# Substitutions in a minibinder against dephospho-CoA kinase

Target, bacterial dephospho-CoA kinase: MLLVGLTGSIGMGKSETAKMFAKLGIPVYDADAAVHAIYEKGGAAVEPLRAEFPDAIVDDAVDRVKLSKLVLNNKDELKKLESIVHPLVGATQLQFLKDASDANAPMAVLDIPLLYETGGEARVDAVVVVSAPADVQRARVLERPGMTVEKFEQILAKQVPDADKRAKADFVVETDKGLDHAFEQVQRITEDLKSWEATVLKERLG

Starting minibinder, 76 residues: SKELERRAASDGFILMLLYIMSLDQVEKMQAKIDEEGSEKKKEELKKELDEVFEKAMKFFDEFKKEFDKTKALIAQ

Predicted structure:
């Protein structure tokens, strides 16, 4: 099964593009949704975190704002949190890969934030970068409530520049010409990927 | 090589996760502000958003410190 990393800077349309892969029947791992699932009522993180961080549990679910307050500027609490959460998040991705492989999916998309910023490109067979012109990106982000030029620039400063992402990518989805144009690119990319060699999943499971 | 990169990536994992989850919370708060009809409540939500955003920036800065330390140690 081919592993496809999906990434893109803030405001480039990554969430919409992930939905386009899903429309084609391709399994998509959403790292943010996976963390939400372990933190919800009945989620795998709730009881382990209740044991160590009882004040972070509200209505039998993990309250992220309270959890972050308890660990901010506290190395010992951060280590404790990591020892609980890291294995649980890892288990969600492993289960996703097993389910997709058992369903005979020819490929799966990993929608993992900060792919290039964390060196995550080494853990996938192909990288798809979602991109738009810088003026389109800026306009999209600054229309969001509570966004300022300062906040946008702070986020951008932490990301690998879009030009560098495009240069490293195997494929680029351009999102500035409407959803239909972006979807046509996604369709073409998935057809091209059918001929690619799948090597990384076997190495990760080994 | 790959093992050294895995070690560098695992250091500060929780800080990166806290950063990502904080920015996701900002996006959810933006949706709430869009649905809110009261300008007073919008301003309260924007103030809460600012607090979550500032925490996100702190988590990333600490992640970058840990990530860079581990990469520097591996390169020696």
């Amino acid at each position: 099964m081919l592993l496809v990393g999906l990434t893109g800077s803030i405001g480039m349309g990554k969430s919409e593009t992930a939905k386009m892969f899903a429309k084609l029947g391709i399994p998509v791992y959403d790292a943010d949704a996976a963390v939400h699932a372990i933190y919800e009522k009945g989620g795998a993180a709730v009881e382990p975190l209740r044991a160590e961080f009882p004040d972070a549990i509200v209505d039998d679910a993990v309250d992220r704002v309270k959890l972050s307050k308890l660990v901010l500027n506290n190395k010992d609490e951060l280590k404790k949190l990591e020892s609980i959460v890291h294995p649980l998040v890892g288990a969600t991705q492993l289960q996703f890969l097993k389910d997709a492989s058992d369903a005979n999916a020819p490929m799966a998309v990993l929608d993992i934030p900060l792919l290039y910023e964390t060196g995550g490109e080494a853990r996938v067979d192909a990288v798809v970068v979602v991109s738009a012109p810088a003026d389109v990106q800026r306009a999209r982000v600054l229309e969001r409530p509570g966004m300022t030029v300062e906040k946008f620039e702070q986020i951008l400063a932490k990301q690998v520049p879009d030009a560098d992402k495009r240069a490293k990518a195997d494929f680029v989805v351009e999102t500035d010409k409407g959803l239909d144009h972006a979807f046509e690119q996604v369709q073409r990319i998935t057809e091209d990927l059918k001929s690619w060699e799948a090597t990384v999943l076997k190495e990760r499971l080994g | 090589s790959k093992e050294l990169e895995r070690r560098a990536a695992s250091d500060g994992f929780i800080l990166m996760l806290l950063y990502i989850m904080s920015l996701d919370q900002v996006e959810k708060m933006q949706a709430k502000i869009d649905e809110e009809g009261s300008e007073k409540k919008k301003e309260e939500l924007k103030k809460e958003l600012d607090e979550v955003f500032e925490k996100a920036m702190k988590f990333f800065d600490e992640f970058k410190k840990e990530f860079d330390k581990t990469k520097a140690l591996i390169a020696q």

The site on the target combines a hydrophobic stretch (V35, L72, L78, L81, V85, V89), loops around P113 and P145, and basic residues such as R64, K151 and K158. The binder meets it with two helices. All structures and binding outcomes here are computed, and none rests on an experiment.

Each step makes one substitution in the baseline, the best design so far, which at first is the starting sequence.

## 1. F53→W

Introducing F53→W into the binder keeps its predicted affinity about the same. On helix 2, F53 rests against the target's K151, Q154 and I155. Tryptophan retains these contacts and adds a hydrogen bond to Q154, while binder V52 reaches target V65. Either aromatic ring seems to cover this patch adequately, and F53 stays.

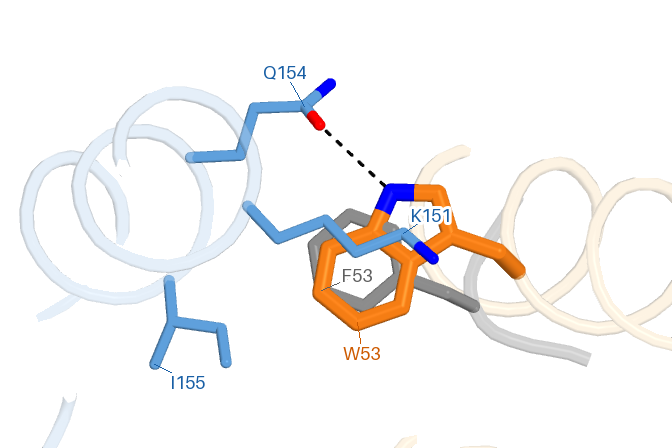
F53→W beside target K151, Q154 and I155, with the old side chain in gray, the new one in orange and target residues in blue. Each close-up shows one of several predicted models, with close polar atoms joined by dashes; a bond that most other predictions lack is treated as absent in the text.

## 2. S10→H

In summary, S10→H moves predicted binding in neither direction. S10, on helix 1, only grazes the target's E82 and H86, whereas histidine lies against both and hydrogen-bonds to them. The new bonds may do little more than repay the cost of stripping water from polar groups. The baseline stands.

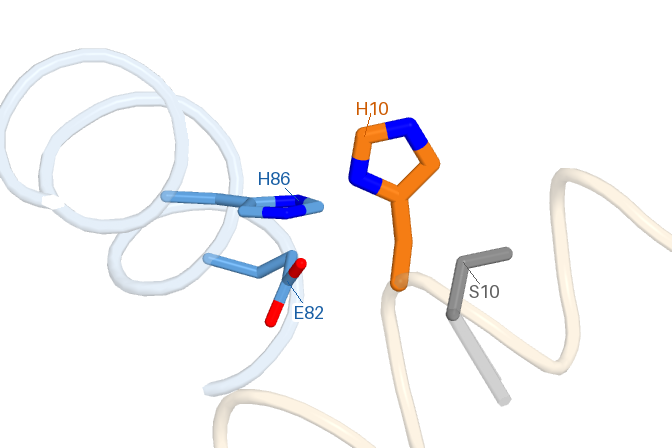
S10→H with target E82 and H86.

## 3. M57→N

Note on M57→N: it weakens predicted affinity. M57, on helix 2, lies along the target's Q154 and K158. Asparagine still touches K158 but exchanges the packing against Q154 for a hydrogen bond. A long nonpolar side chain probably suits the carbon stems of these residues better than a short amide does. M57 is retained.

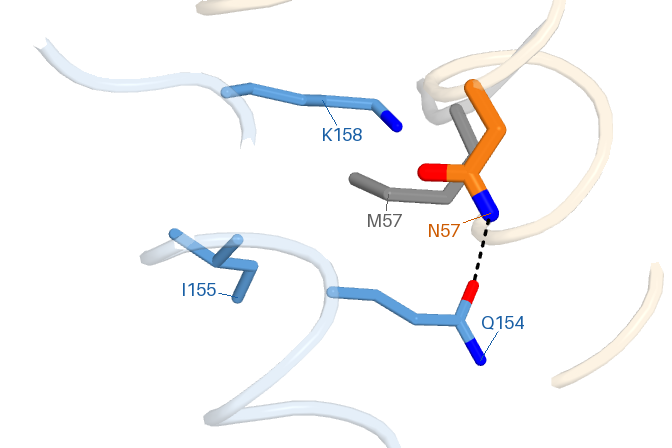
M57→N with target Q154, I155 and K158.

## 4. M57→D

Placing M57→D in the binder lowers its modelled affinity. Aspartate forms a salt bridge with target K158 but gives up methionine's packing. Binder F53 also leaves target Q154 and I155 for M147, binder M16 loses target T118, and binder L49 gains target G146. As with asparagine, a polar interaction appears not to replace nonpolar coverage, so the baseline keeps M57.

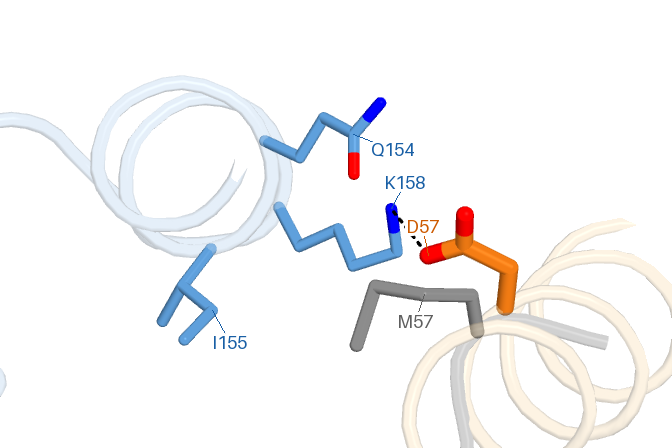
M57→D with target Q154, I155 and K158.

## 5. L49→M

For L49→M, the trend in computed binding is flat. L49, on helix 2, skims the target's P145, G146 and K151, and methionine skims only K151. Binder K55 also moves away from the like-charged target K69. Neither side chain at position 49 engages firmly, which may explain the indifference. L49 stays.

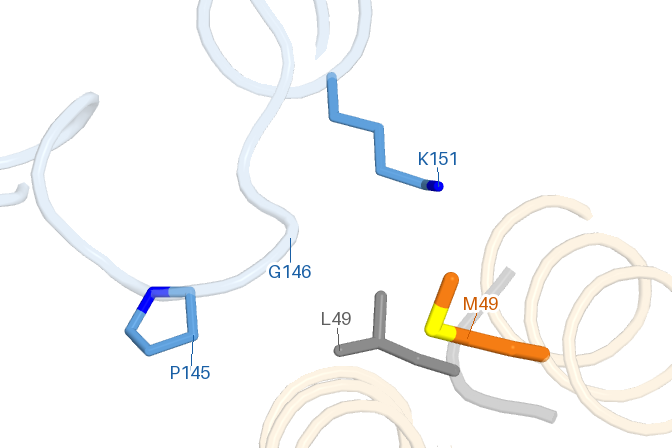
L49→M near target P145, G146 and K151.

## 6. F67→K

Regarding F67→K, predicted affinity is left much as it is. Late in helix 2, F67 makes glancing contact with the target's E117 and T118. Lysine brushes T118 and forms no salt bridge with E117. Elsewhere, binder I20 loses target L114, and binder K55 parts from target K69. The substitution is not carried forward.

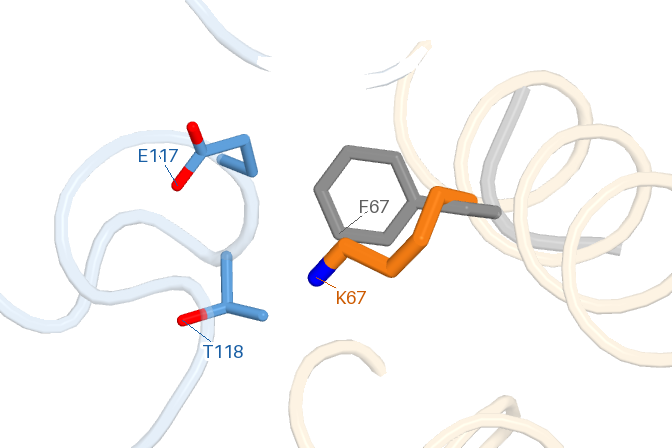
F67→K near target E117 and T118.

## 7. V26→I

Introducing V26→I raises the binder's predicted affinity. Neither valine nor isoleucine holds a lasting contact with the target from this helix 1 position, and the only gain is that binder D24 settles against target D32. The extra carbon might adjust how the helix sits, but the contacts do not really explain the result. The I26 design becomes the baseline.

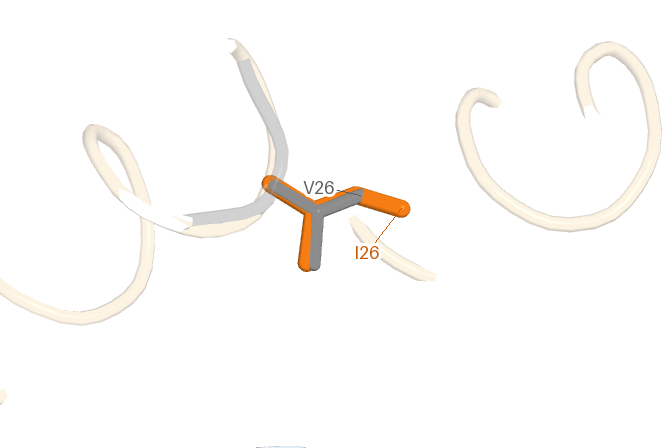
V26→I, with no target residue near enough to draw.

## 8. K28→L

The summary for K28→L is no real movement in predicted binding. K28, on helix 1, holds its positive charge near the target's R64. Leucine removes that pairing and finds no stable contact of its own. The repulsion is probably mild, since a flexible lysine can turn toward water. K28 remains.

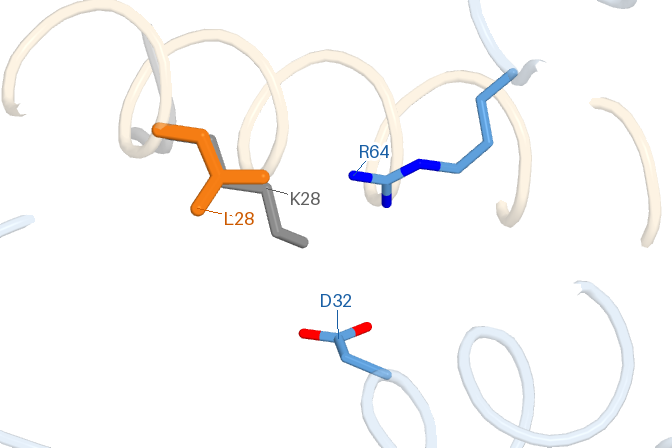
K28→L with target D32 and R64.

## 9. M21→K

Note on M21→K: modelled affinity stays about level. M21, on helix 1, sits against the target's V35 and R64. Lysine loses V35 and lies along R64 despite their like charges.

Binder A9 and G12 gain backbone hydrogen bonds to target H86 and E82 respectively, and binder S10 meets H86. Meanwhile binder L18, Y19 and D24 lose their packing with target L81, K158 and D32. The gains and losses plausibly cancel, and the baseline is unchanged.

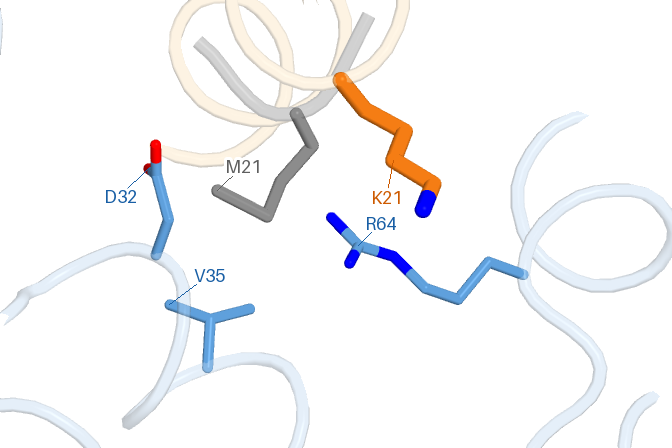
M21→K with target D32, V35 and R64.

## 10. D24→H

With D24→H introduced, the binder roughly keeps its expected affinity. D24, on helix 1, forms a salt bridge with target R64 but also presses against the like-charged target D32. Histidine stays against D32 and hydrogen-bonds to it, giving up the salt bridge. Removing an attraction along with a repulsion looks like an even trade. D24 stays.

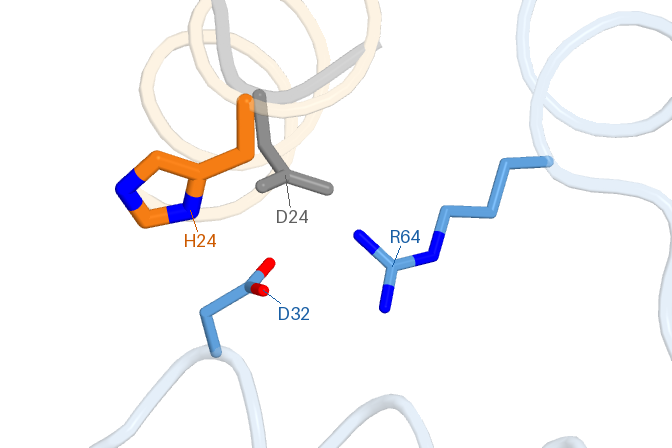
D24→H with target D32 and R64.

## 11. K40→E

For K40→E, predicted binding shows no clear direction. Neither residue at this helix 2 position keeps in touch with the target, so the reversed charge presumably has no partner to act on. Binder D24 loses its packing against target D32 at no evident cost. The baseline keeps K40.

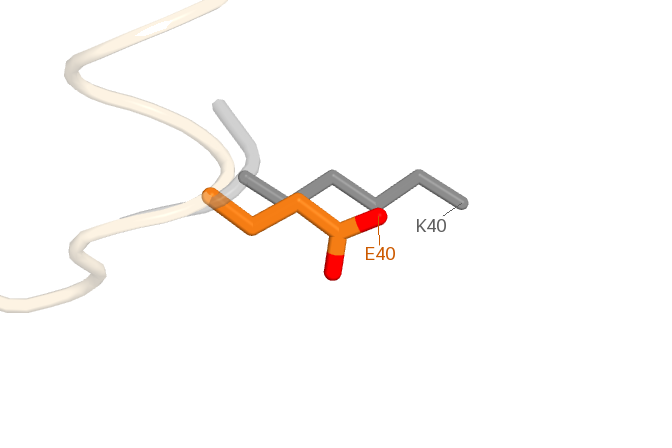
K40→E, with no target residue within drawing distance.

## 12. I33→Y

Regarding I33→Y, predicted affinity weakens sharply. I33, toward the end of helix 1, leans on P145 in a target loop, whereas tyrosine finds no lasting contact. Binder L18, Y19 and D24 also lose their packing with target L81, K158 and D32, although binder S10 and Q30 gain target H86 and G146.

The larger ring may not fit beside the loop. Since the same distant losses are tolerated in step 9, the trouble more likely begins at position 33 itself. I33 is retained.

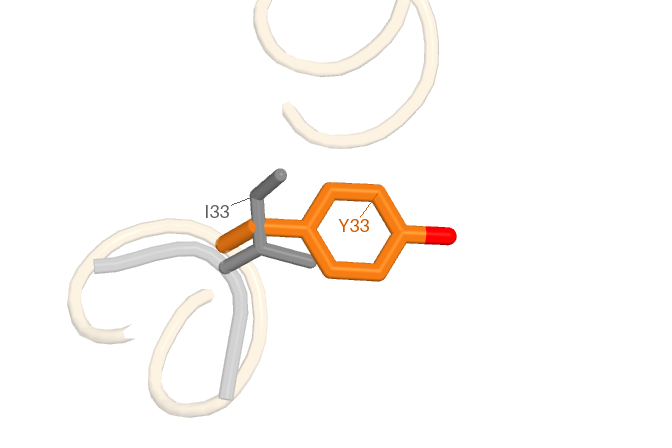
I33→Y, with the old binder overlaid on the new pose and no target residue close enough to show.

## 13. A8→P

Introducing A8→P leaves the binder's computed affinity about where it is. Neither residue engages the target from this early part of helix 1, and the only contact lost is between binder Y19 and target K158. Proline usually disrupts helices, but may be tolerated this near the start of the chain. A8 stays.

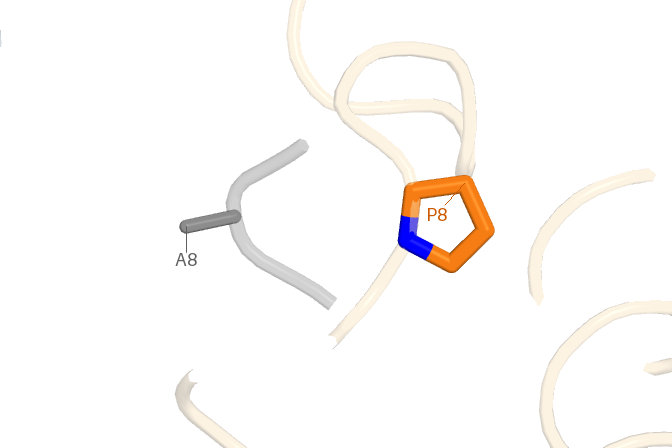
A8→P, with the old binder superposed on the new pose and no target residue near enough to draw.

## 14. A56→F

In summary, A56→F sends predicted binding strongly upward. A56, on helix 2, has no persistent contact with the target, while phenylalanine reaches the target's S68 and L72. The pose also shifts. Binder S10 gains a hydrogen bond to target E82, and binder F13 meets target V85. Binder I14 trades target L81 and V85 for K79, and binder L15 leaves target L78.

The ring probably fills a space beside L72 that alanine cannot, though its direct contribution cannot be separated from that of the new pose. F56 joins I26 in the baseline.

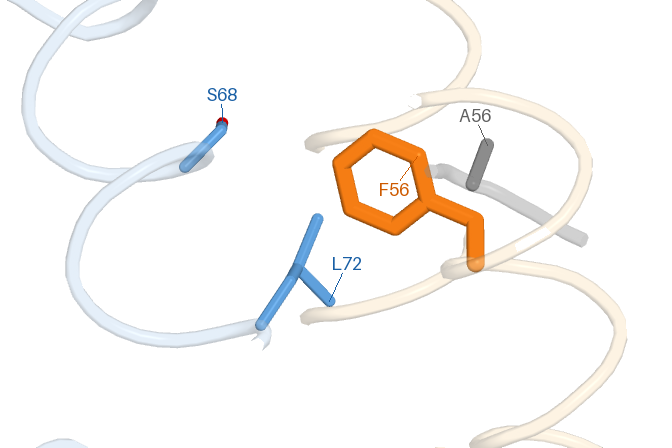
A56→F with target S68 and L72.

## 15. G12→S

Note on G12→S: it leaves predicted affinity essentially as is. G12, on helix 1, scarcely reaches target T118. Serine makes fuller contact there, while binder V52 loses target K69. There seems to be room for a small side chain but little reward for it, so G12 stays.

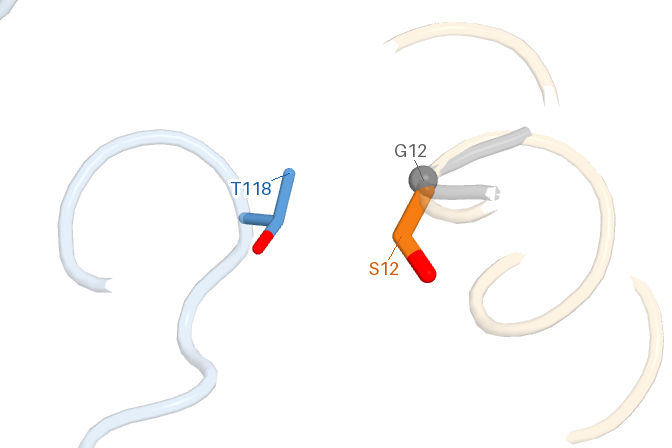
G12→S with target T118.

## The final design

The best design is that of step 14. It carries V26→I and A56→F, has a confidently modelled interface and is predicted to bind far better than the start.

Final sequence: SKELERRAASDGFILMLLYIMSLDQIEKMQAKIDEEGSEKKKEELKKELDEVFEKFMKFFDEFKKEFDKTKALIAQ

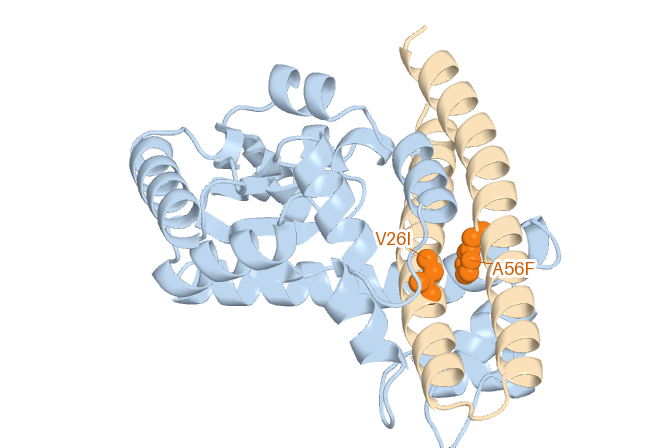
The whole final complex, with the target in pale blue, the binder in pale orange and the substituted side chains I26 and F56 as orange spheres.

## What this target wants from a binder

The predictions favor a broad nonpolar face spread over both helices. On helix 1, binder F13, L17, L18 and M21 cover the target's V35, L78, L81, V85 and V89, while binder M16, Y19 and I20 meet the target loop at P113. On helix 2, binder F56, F59 and F63 cover the target from S68 to K79, and binder F53, M57 and F60 lie along the stretch from K151 to K158. Many of these positions are untested, so their roles are read from contacts alone.

The clearest preference is for a large aromatic over alanine at binder position 56. Isoleucine is favored over valine at 26, and in the final pose it reaches target G146, M147 and K151. Position 57 does best with the long nonpolar methionine, position 33 does better with isoleucine, and position 53 accepts either aromatic tried. Binder D24, E48, D50 and D61 supply acidic partners for target R64, K69, K151 and K158 respectively, although histidine also serves at 24.

The predictions argue against tyrosine at 33 and short polar residues at 57. They give little reward for the extra hydrogen bonds tried at 10 and 53, or for removing the like charge at 28.